A lone tyrosine stands among the mostly charged and aliphatic side chains of a helical site on bovine prefoldin subunit 1, the target of this nanobody. Every structure and every effect on binding described here is inferred by computation rather than observed.

Target sequence: AAPVDLELKKAFTELQAKVIDTQQKVKLADVQIEQLNRTKKHAHLTDTEIMTLVDETNMYEGVGRMFILQSKEAIHNQLLEKQKIAEEKIKELEQKKSYLERSVKEAEDNIREMLMARRAQ

Starting nanobody: EVKLVESGGGLVQPGGSLRLSCAASGRTSSLEMIGWYRQTPGKQRDLVAGIFSNGIKIYGDSVKGRFTISRDNTKNTVYLQMNSLKPEDTAVYYCAADLDVMGGSSEPDYWGQGTQVTVSS

Modelled complex:
């Protein structure tokens, strides 16, 4: 029987560790994505509630209505910006997940190439 | 340790182009990502572009189609080609690098000093 191929054994051990490590990192990214989605939902609900409350108040005040409408638009734009920032961060995190998953696949492919090279001998 | 040095910033008219360079030195072989962030006064830094160790590129929504990230074959220098520049691209541009994508933080581990890009008539 041939001696144990220590280089190949080491590569498999490193792949196993890489898979476990990647699973933890993907889970961390998913937790952060979930938190960002909650931030978006909260900002959206806050925007909706402020718009409803301000509209009801406007029925009773003339000059105050103009000031409230200006503040309402400013708050609305602020809440939309908050949602946009969260969306952009989610996209960044999804791309990092894709990189991590591809990195594991490349390690698997490298081991396959090592096996193919050894069999060609 | 890793040291990042940016260059290529300056003043340019709208519609113009600039090419930023980021020279990395030190233990650069272990970097998983090198990229560019930008910061305008009063705002957080935003991802502009990044390139992962496996060649995958990512871009922020506001620059996609106009900016191109690339890497020297030696992997010691990363470039940002900025075309069709707009006044809203005015910012300090930072080179940033990450040793371990999602390895405890979603923020880059190393930052350069920054280079000013100003787009003005």
């Amino acid at each position: 029987a041939a001696p144990v191929d220590l280089e190949l054994k080491k590569a498999f051990t490193e792949l196993q560790a890489k898979v476990i490590d990647t699973q933890q990192k993907v889970k961390l990214a998913d937790v952060q994505i979930e938190q960002l989605n909650r931030t978006k939902k909260h900002a959206h609900l806050t925007d909706t509630e402020i718009m409803t409350l301000v509209d009801e108040t406007n029925m009773y005040e003339g000059v105050g209505r103009m000031f409230i409408l200006q503040s309402k638009e400013a708050i609305h734009n602020q809440l939309l910006e908050k949602q946009k920032i969260a969306e952009e961060k989610i996209k960044e995190l999804e791309q990092k997940k894709s990189y991590l998953e591809r990195s594991v696949k490349e390690a698997e492919d490298n081991i396959r190439e090592m096996l193919m090279a050894r069999r060609a001998q | 340790e890793v040291k990042l040095v940016e260059s290529g910033g300056g003043l340019v008219q709208p519609g113009g182009s600039l090419r930023l360079s980021c020279a990395a030195s030190g233990r650069t072989s272990s970097l998983e990502m090198i990229g560019w962030y930008r910061q305008t006064p009063g705002k957080q830094r935003d991802l502009v572009a990044g390139i992962f160790s496996n060649g995958i590129k990512i871009y922020g929504d506001s620059v996609k189609g106009r900016f191109t990230i690339s890497r020297d074959n030696t992997k010691n220098t990363v470039y940002l080609q900025m075309n069709s520049l707009k006044p809203e691209d005015t910012a300090v541009y930072y080179c940033a690098a990450d040793l371990d994508v999602m390895g405890g933080s979603s923020e880059p581990d190393y930052w350069g000093q920054g280079t000013q890009v100003t787009v003005s008539s």

Numbering is sequential along each chain, not by an antibody scheme, and the tyrosine is target Tyr99. All mutations are in the binder. Each mutant is made from and compared with the parent, the best design so far.

We begin with p.Phe52Leu/p.Val101Ile/p.Ser106Asp. Phe52 in CDR2 and Val101 in CDR3 both rest against target Lys96 and Tyr99, while Ser106 in CDR3 has a backbone hydrogen bond with that lysine. Predicted binding is greatly reduced, and the parent stays. No reliable pose emerges. Reshaping two neighboring nonpolar contacts may spoil the fit, but the three mutations cannot be judged separately.

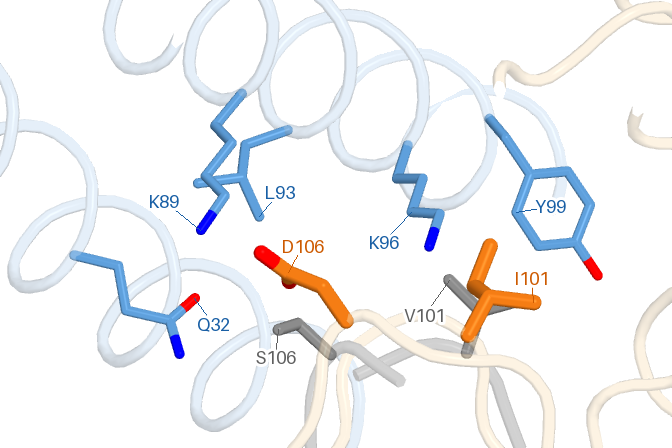
Close-up of p.Val101Ile/p.Ser106Asp, with old side chains in gray, new ones in orange and target residues, including Lys96 and Tyr99, in blue. Only one of the repeated predictions is pictured each time, with dashes for its possible hydrogen bonds; the text counts only contacts that most of the models share.

In p.Lys57Pro/p.Asp98Glu, neither original residue, Lys57 in CDR2 or Asp98 in CDR3, touches the target consistently. The modelled interaction gets stronger, and this mutant becomes the parent. Glu98 forms a salt bridge with target Lys96, despite lying near the like charge of target Glu92, while Pro57 makes no lasting contact. Elsewhere, binder Glu32 gains a hydrogen bond to target Tyr99, and binder Tyr37 loses one to target Glu92. Glutamate's longer reach and proline's stiffer backbone could each contribute.

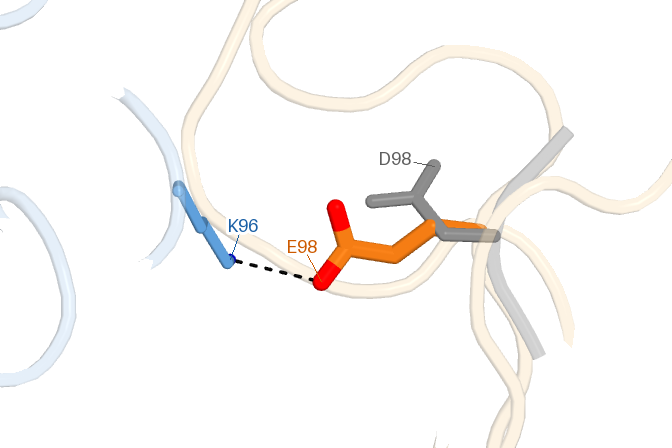
The p.Asp98Glu mutation beside target Lys96.

The mutation p.Val101Glu puts an acid in place of the CDR3 valine that now lies against target Lys96, Tyr99 and Leu100. It is predicted to be very harmful and is dropped. The binder cannot be placed with confidence. Burying a carboxylate among nonpolar groups probably costs more than the nearby lysine can repay.

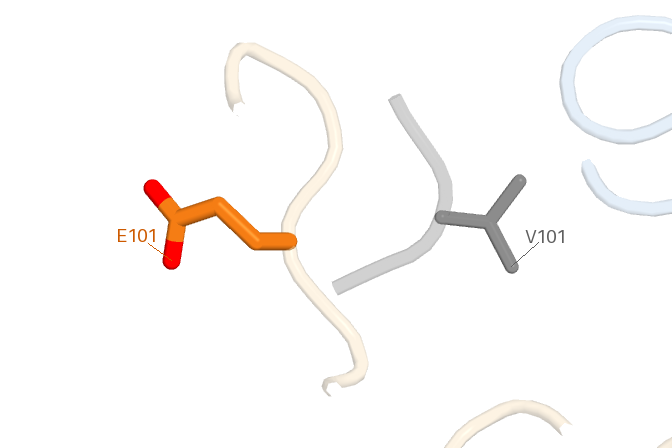
The p.Val101Glu mutation, with the parent laid onto the mutant's pose.

Next, p.Phe52Val/p.Asp100Gln/p.Gly103Tyr replaces the ring that meets target Lys96 and Tyr99, along with two CDR3 residues that only graze target Lys25. The modelled interaction gets much weaker, so the parent is retained. There is no trustworthy pose to inspect, and the lost ring, the lost charge and the bulk replacing a flexible glycine are all plausible causes.

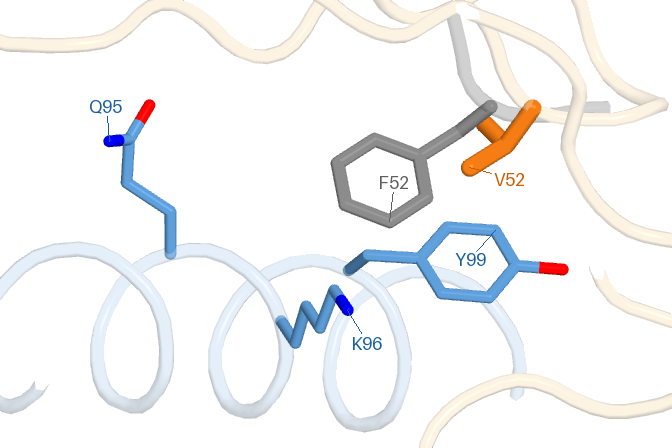
The p.Phe52Val mutation with target Gln95, Lys96 and Tyr99.

With p.Ile56Leu, the branch point moves in a CDR2 side chain that leans on target Arg102. Predicted binding is essentially unchanged, and the mutation is not adopted. Leu56 touches both target Tyr99 and Arg102. A backbone hydrogen bond appears between binder Tyr59 and target Gln95 as the one between binder Ser106 and target Lys96 disappears, so gains and losses may cancel.

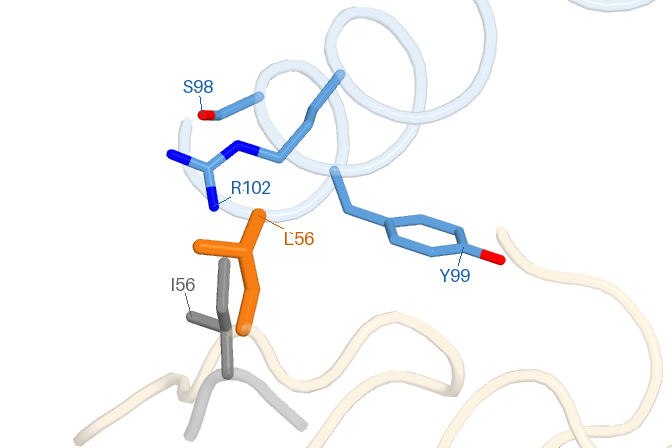
The p.Ile56Leu mutation with target Ser98, Tyr99 and Arg102.

The same substitution is part of p.Ser53Asn/p.Ile56Leu/p.Glu107Gly. Ser53 in CDR2 hydrogen-bonds to target Tyr99, Ile56 contacts target Arg102, and Glu107 in CDR3 has no stable partner in this parent. Predicted binding is slightly improved, and all three mutations are carried forward. Asn53 keeps the hydrogen bond and also presses against the tyrosine, as does Leu56, while Gly107 stays out of contact. The backbone hydrogen bonds trade as before. Since the leucine alone is neutral, the gain may come from the other mutations or from the combination.

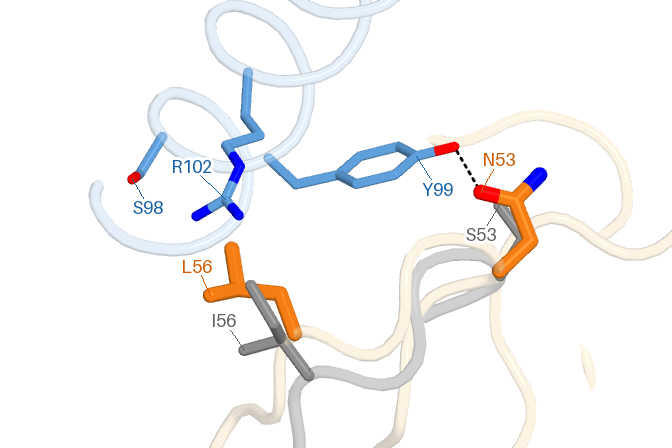
The p.Ser53Asn/p.Ile56Leu pair near target Tyr99 and Arg102.

Now consider p.Thr28Ile/p.Asn53Ser/p.Pro57Lys. Thr28 in CDR1 has no regular target contact, Asn53 engages target Tyr99, and Pro57 just brushes target Gln95. The set is predicted to be harmless but no advance, leaving the parent in place. Ser53 still hydrogen-bonds to the tyrosine, Ile28 finds no partner, and Lys57 remains marginal. This suggests that neither Asn53 nor Pro57 is essential.

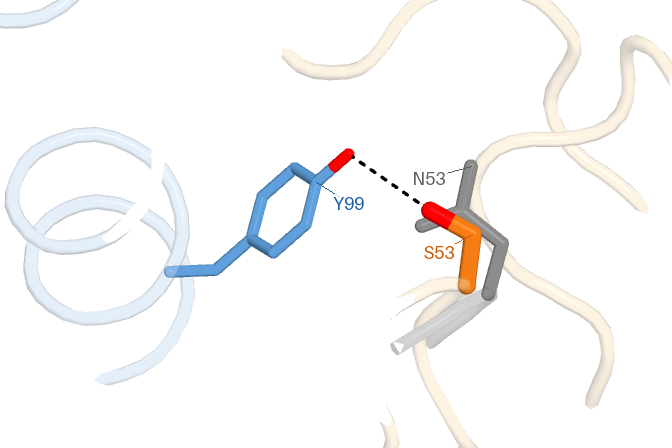
The p.Asn53Ser mutation beside target Tyr99.

In CDR3, p.Glu98Asp/p.Gly107Asp shortens the acid paired with target Lys96 and replaces a glycine that lacks a consistent contact. The modelled interaction stays about as strong, and the parent is kept. Neither aspartate engages the target steadily, although binder Asp61 picks up a contact with target Glu88. The Glu98 salt bridge therefore looks dispensable here, perhaps because water competes well for both charges.

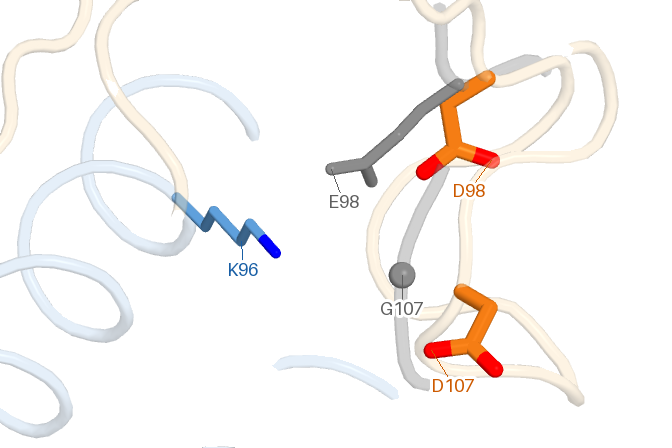
The p.Glu98Asp/p.Gly107Asp pair with target Lys96.

The mutation p.Asn54Asp turns an amide into an acid at a CDR2 position lying against target Tyr99. It is predicted to be slightly helpful and joins the parent. Asp54 preserves the tyrosine contact and adds a salt bridge to target Arg102, while binder Met33 now meets target Lys96. The likely benefit is a complementary charge added with almost no change of shape.

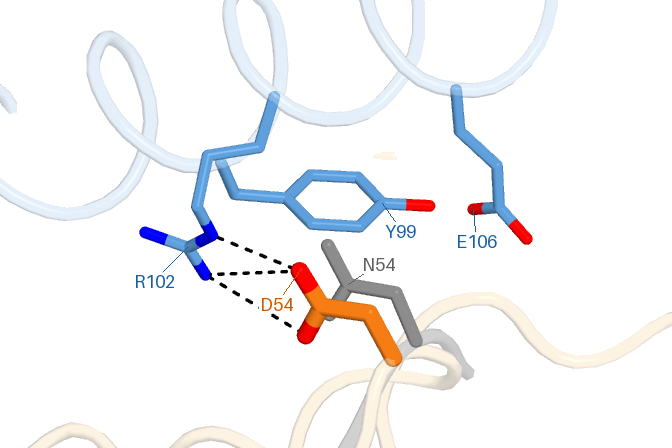
The p.Asn54Asp mutation with target Tyr99, Arg102 and Glu106.

Two loops change in p.Glu32Val/p.Phe52Ile/p.Leu56Gln. Glu32 in CDR1 touches and hydrogen-bonds to target Tyr99, Phe52 covers target Lys96 and Tyr99, and Leu56 rests on target Arg102. Predicted binding is sharply reduced, and the mutant is discarded. Its pose is too uncertain to read. Valine cannot supply glutamate's hydrogen bond and isoleucine lacks a flat ring, so the grip on the tyrosine may suffer twice.

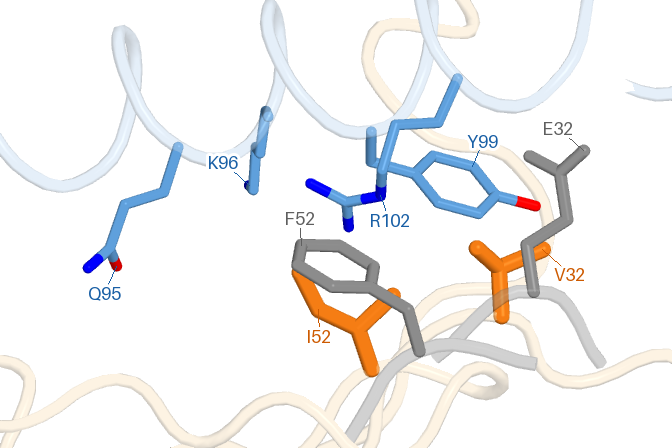
The p.Glu32Val/p.Phe52Ile pair with target Gln95, Lys96, Tyr99 and Arg102.

The mutant p.Tyr59Asn/p.Asp100Lys alters a CDR2 tyrosine that skims target Gln95 and a CDR3 aspartate that, in this parent, pairs with target Lys25 close to target Asp21. The modelled interaction gets far weaker, and neither mutation is kept. No dependable pose is found. Repulsion between the new lysine and target Lys25 is a reasonable guess, though the loss of binder Tyr59 may also matter.

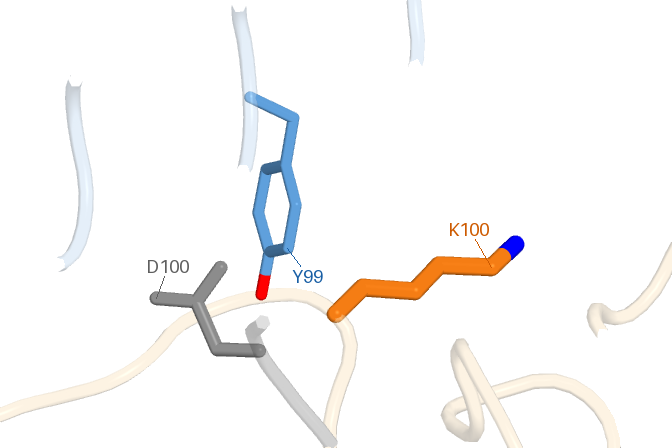
The p.Asp100Lys mutation and target Tyr99, with the parent laid onto the mutant's pose.

With p.Asn53Trp, a large aromatic replaces the CDR2 asparagine that touches and hydrogen-bonds to target Tyr99. Predicted binding is about the same, so Asn53 stays. Trp53 lies against the tyrosine without the hydrogen bond. The position seems to have room to spare, and a broader surface may make up for the missing bond.

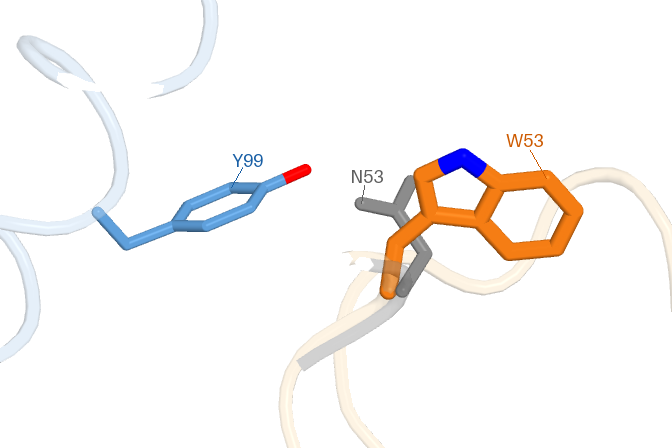
The p.Asn53Trp mutation beside target Tyr99.

The pair p.Asn53Asp/p.Asp54Asn shifts a negative charge one place along CDR2. Both original residues contact target Tyr99, and Asp54 also bridges to target Arg102. The swap is predicted to be slightly harmful and is set aside. Both new residues still touch the tyrosine, but neither pairs with the arginine, and binder Glu32 leaves the tyrosine for target Lys25. The charge appears more useful at position 54.

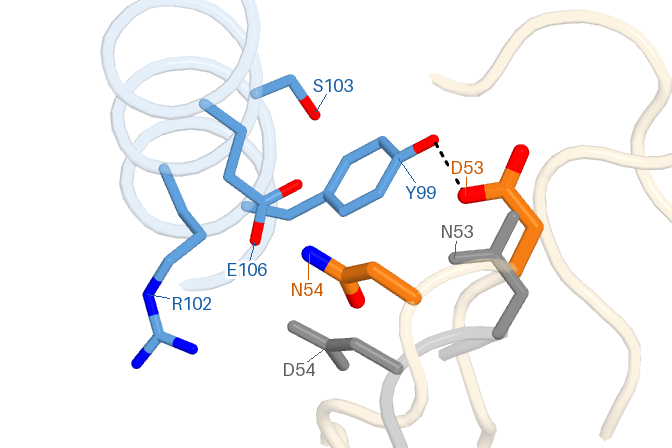
The p.Asn53Asp/p.Asp54Asn pair with target Tyr99, Arg102, Ser103 and Glu106.

Also in CDR2, p.Asp54His/p.Leu56Asp/p.Tyr59Ser replaces the acid and the leucine that meet target Arg102, plus the tyrosine at the edge of target Gln95. Predicted binding is reduced, and the parent stands. His54 contacts target Tyr99 and Arg102, Asp56 takes over the salt bridge, and Ser59 has a backbone hydrogen bond with target Gln95. These contacts do not explain the decline. It may reflect losses in CDR1, where Glu32 gives up its hydrogen bond to target Tyr99 and Met33 leaves target Lys96.

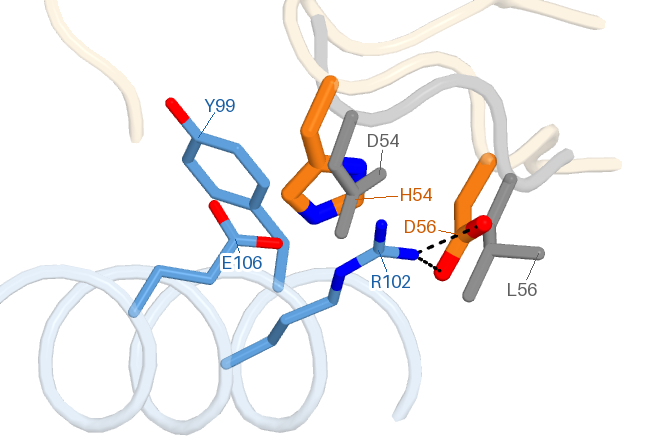
The p.Asp54His/p.Leu56Asp pair with target Tyr99, Arg102 and Glu106.

In p.Phe52Leu/p.Met102Thr, the ring over target Lys96 and Tyr99 changes together with a CDR3 methionine nestled among target Lys25, Leu28, Ala29, Leu93, Lys96 and Leu100. The modelled interaction gets much weaker, and the mutant is not retained. Leu52 reaches only the tyrosine, and Thr102 only target Ala29 and Lys96. Binder Asn53 also loses its hydrogen bond. Threonine is probably too short and polar for the methionine's pocket, but its share of the loss is not isolated.

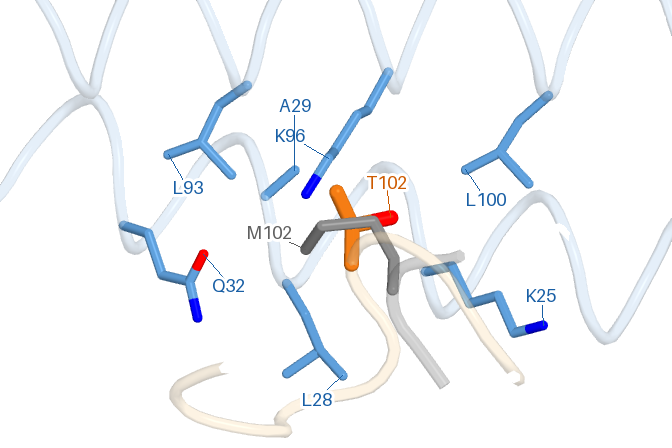
The p.Met102Thr mutation among target residues including Leu28, Ala29, Leu93 and Leu100.

On its own, p.Phe52Leu exchanges the CDR2 ring on target Lys96 and Tyr99 for a branched aliphatic group. This is predicted to be very harmful, so Phe52 remains. The mutant has no convincing pose. Hydrophobicity alone is apparently insufficient, and a flat face may be needed against the lysine's carbon chain and the tyrosine. That reading fits every mutant carrying leucine, valine or isoleucine here.

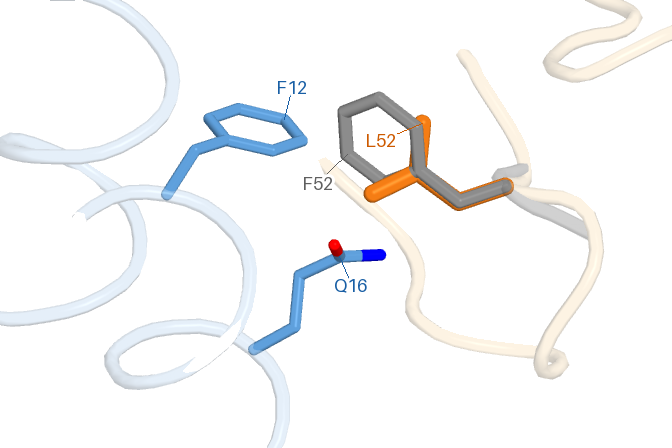
The p.Phe52Leu mutation with target Phe12 and Gln16, the parent being laid onto the mutant's pose.

The best design overall is p.Ser53Asn/p.Asn54Asp/p.Ile56Leu/p.Lys57Pro/p.Asp98Glu/p.Glu107Gly. Its predicted binding is greatly improved over the starting nanobody, and its interface is modelled with confidence.

Final nanobody: EVKLVESGGGLVQPGGSLRLSCAASGRTSSLEMIGWYRQTPGKQRDLVAGIFNDGLPIYGDSVKGRFTISRDNTKNTVYLQMNSLKPEDTAVYYCAAELDVMGGSSGPDYWGQGTQVTVSS

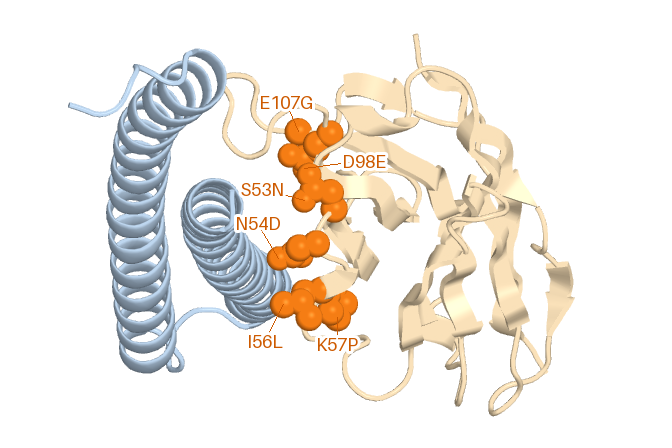
The whole final complex, with the target in pale blue, the binder in pale orange and side chains that differ from the start as orange spheres.

For this target, the predictions favor a nonpolar core over its Lys96 and Tyr99. Single mutations give the clearest support to an aromatic Phe52 and an uncharged residue such as Val101 in the binder. Contacts and combined mutations also point to a long hydrophobic Met102 among the target's leucines, an acidic Asp100 facing target Lys25, and Glu32 hydrogen-bonding to target Tyr99.

Around that core, an acid at binder position 54 offers a small predicted gain beside target Arg102. Position 56 accepts leucine or isoleucine, position 53 tolerates serine, asparagine or tryptophan, and position 98 takes either acid. The models argue against aliphatic replacements for Phe52 and an acid at 101 and, less certainly, against shortening Met102 or reversing the charge of Asp100.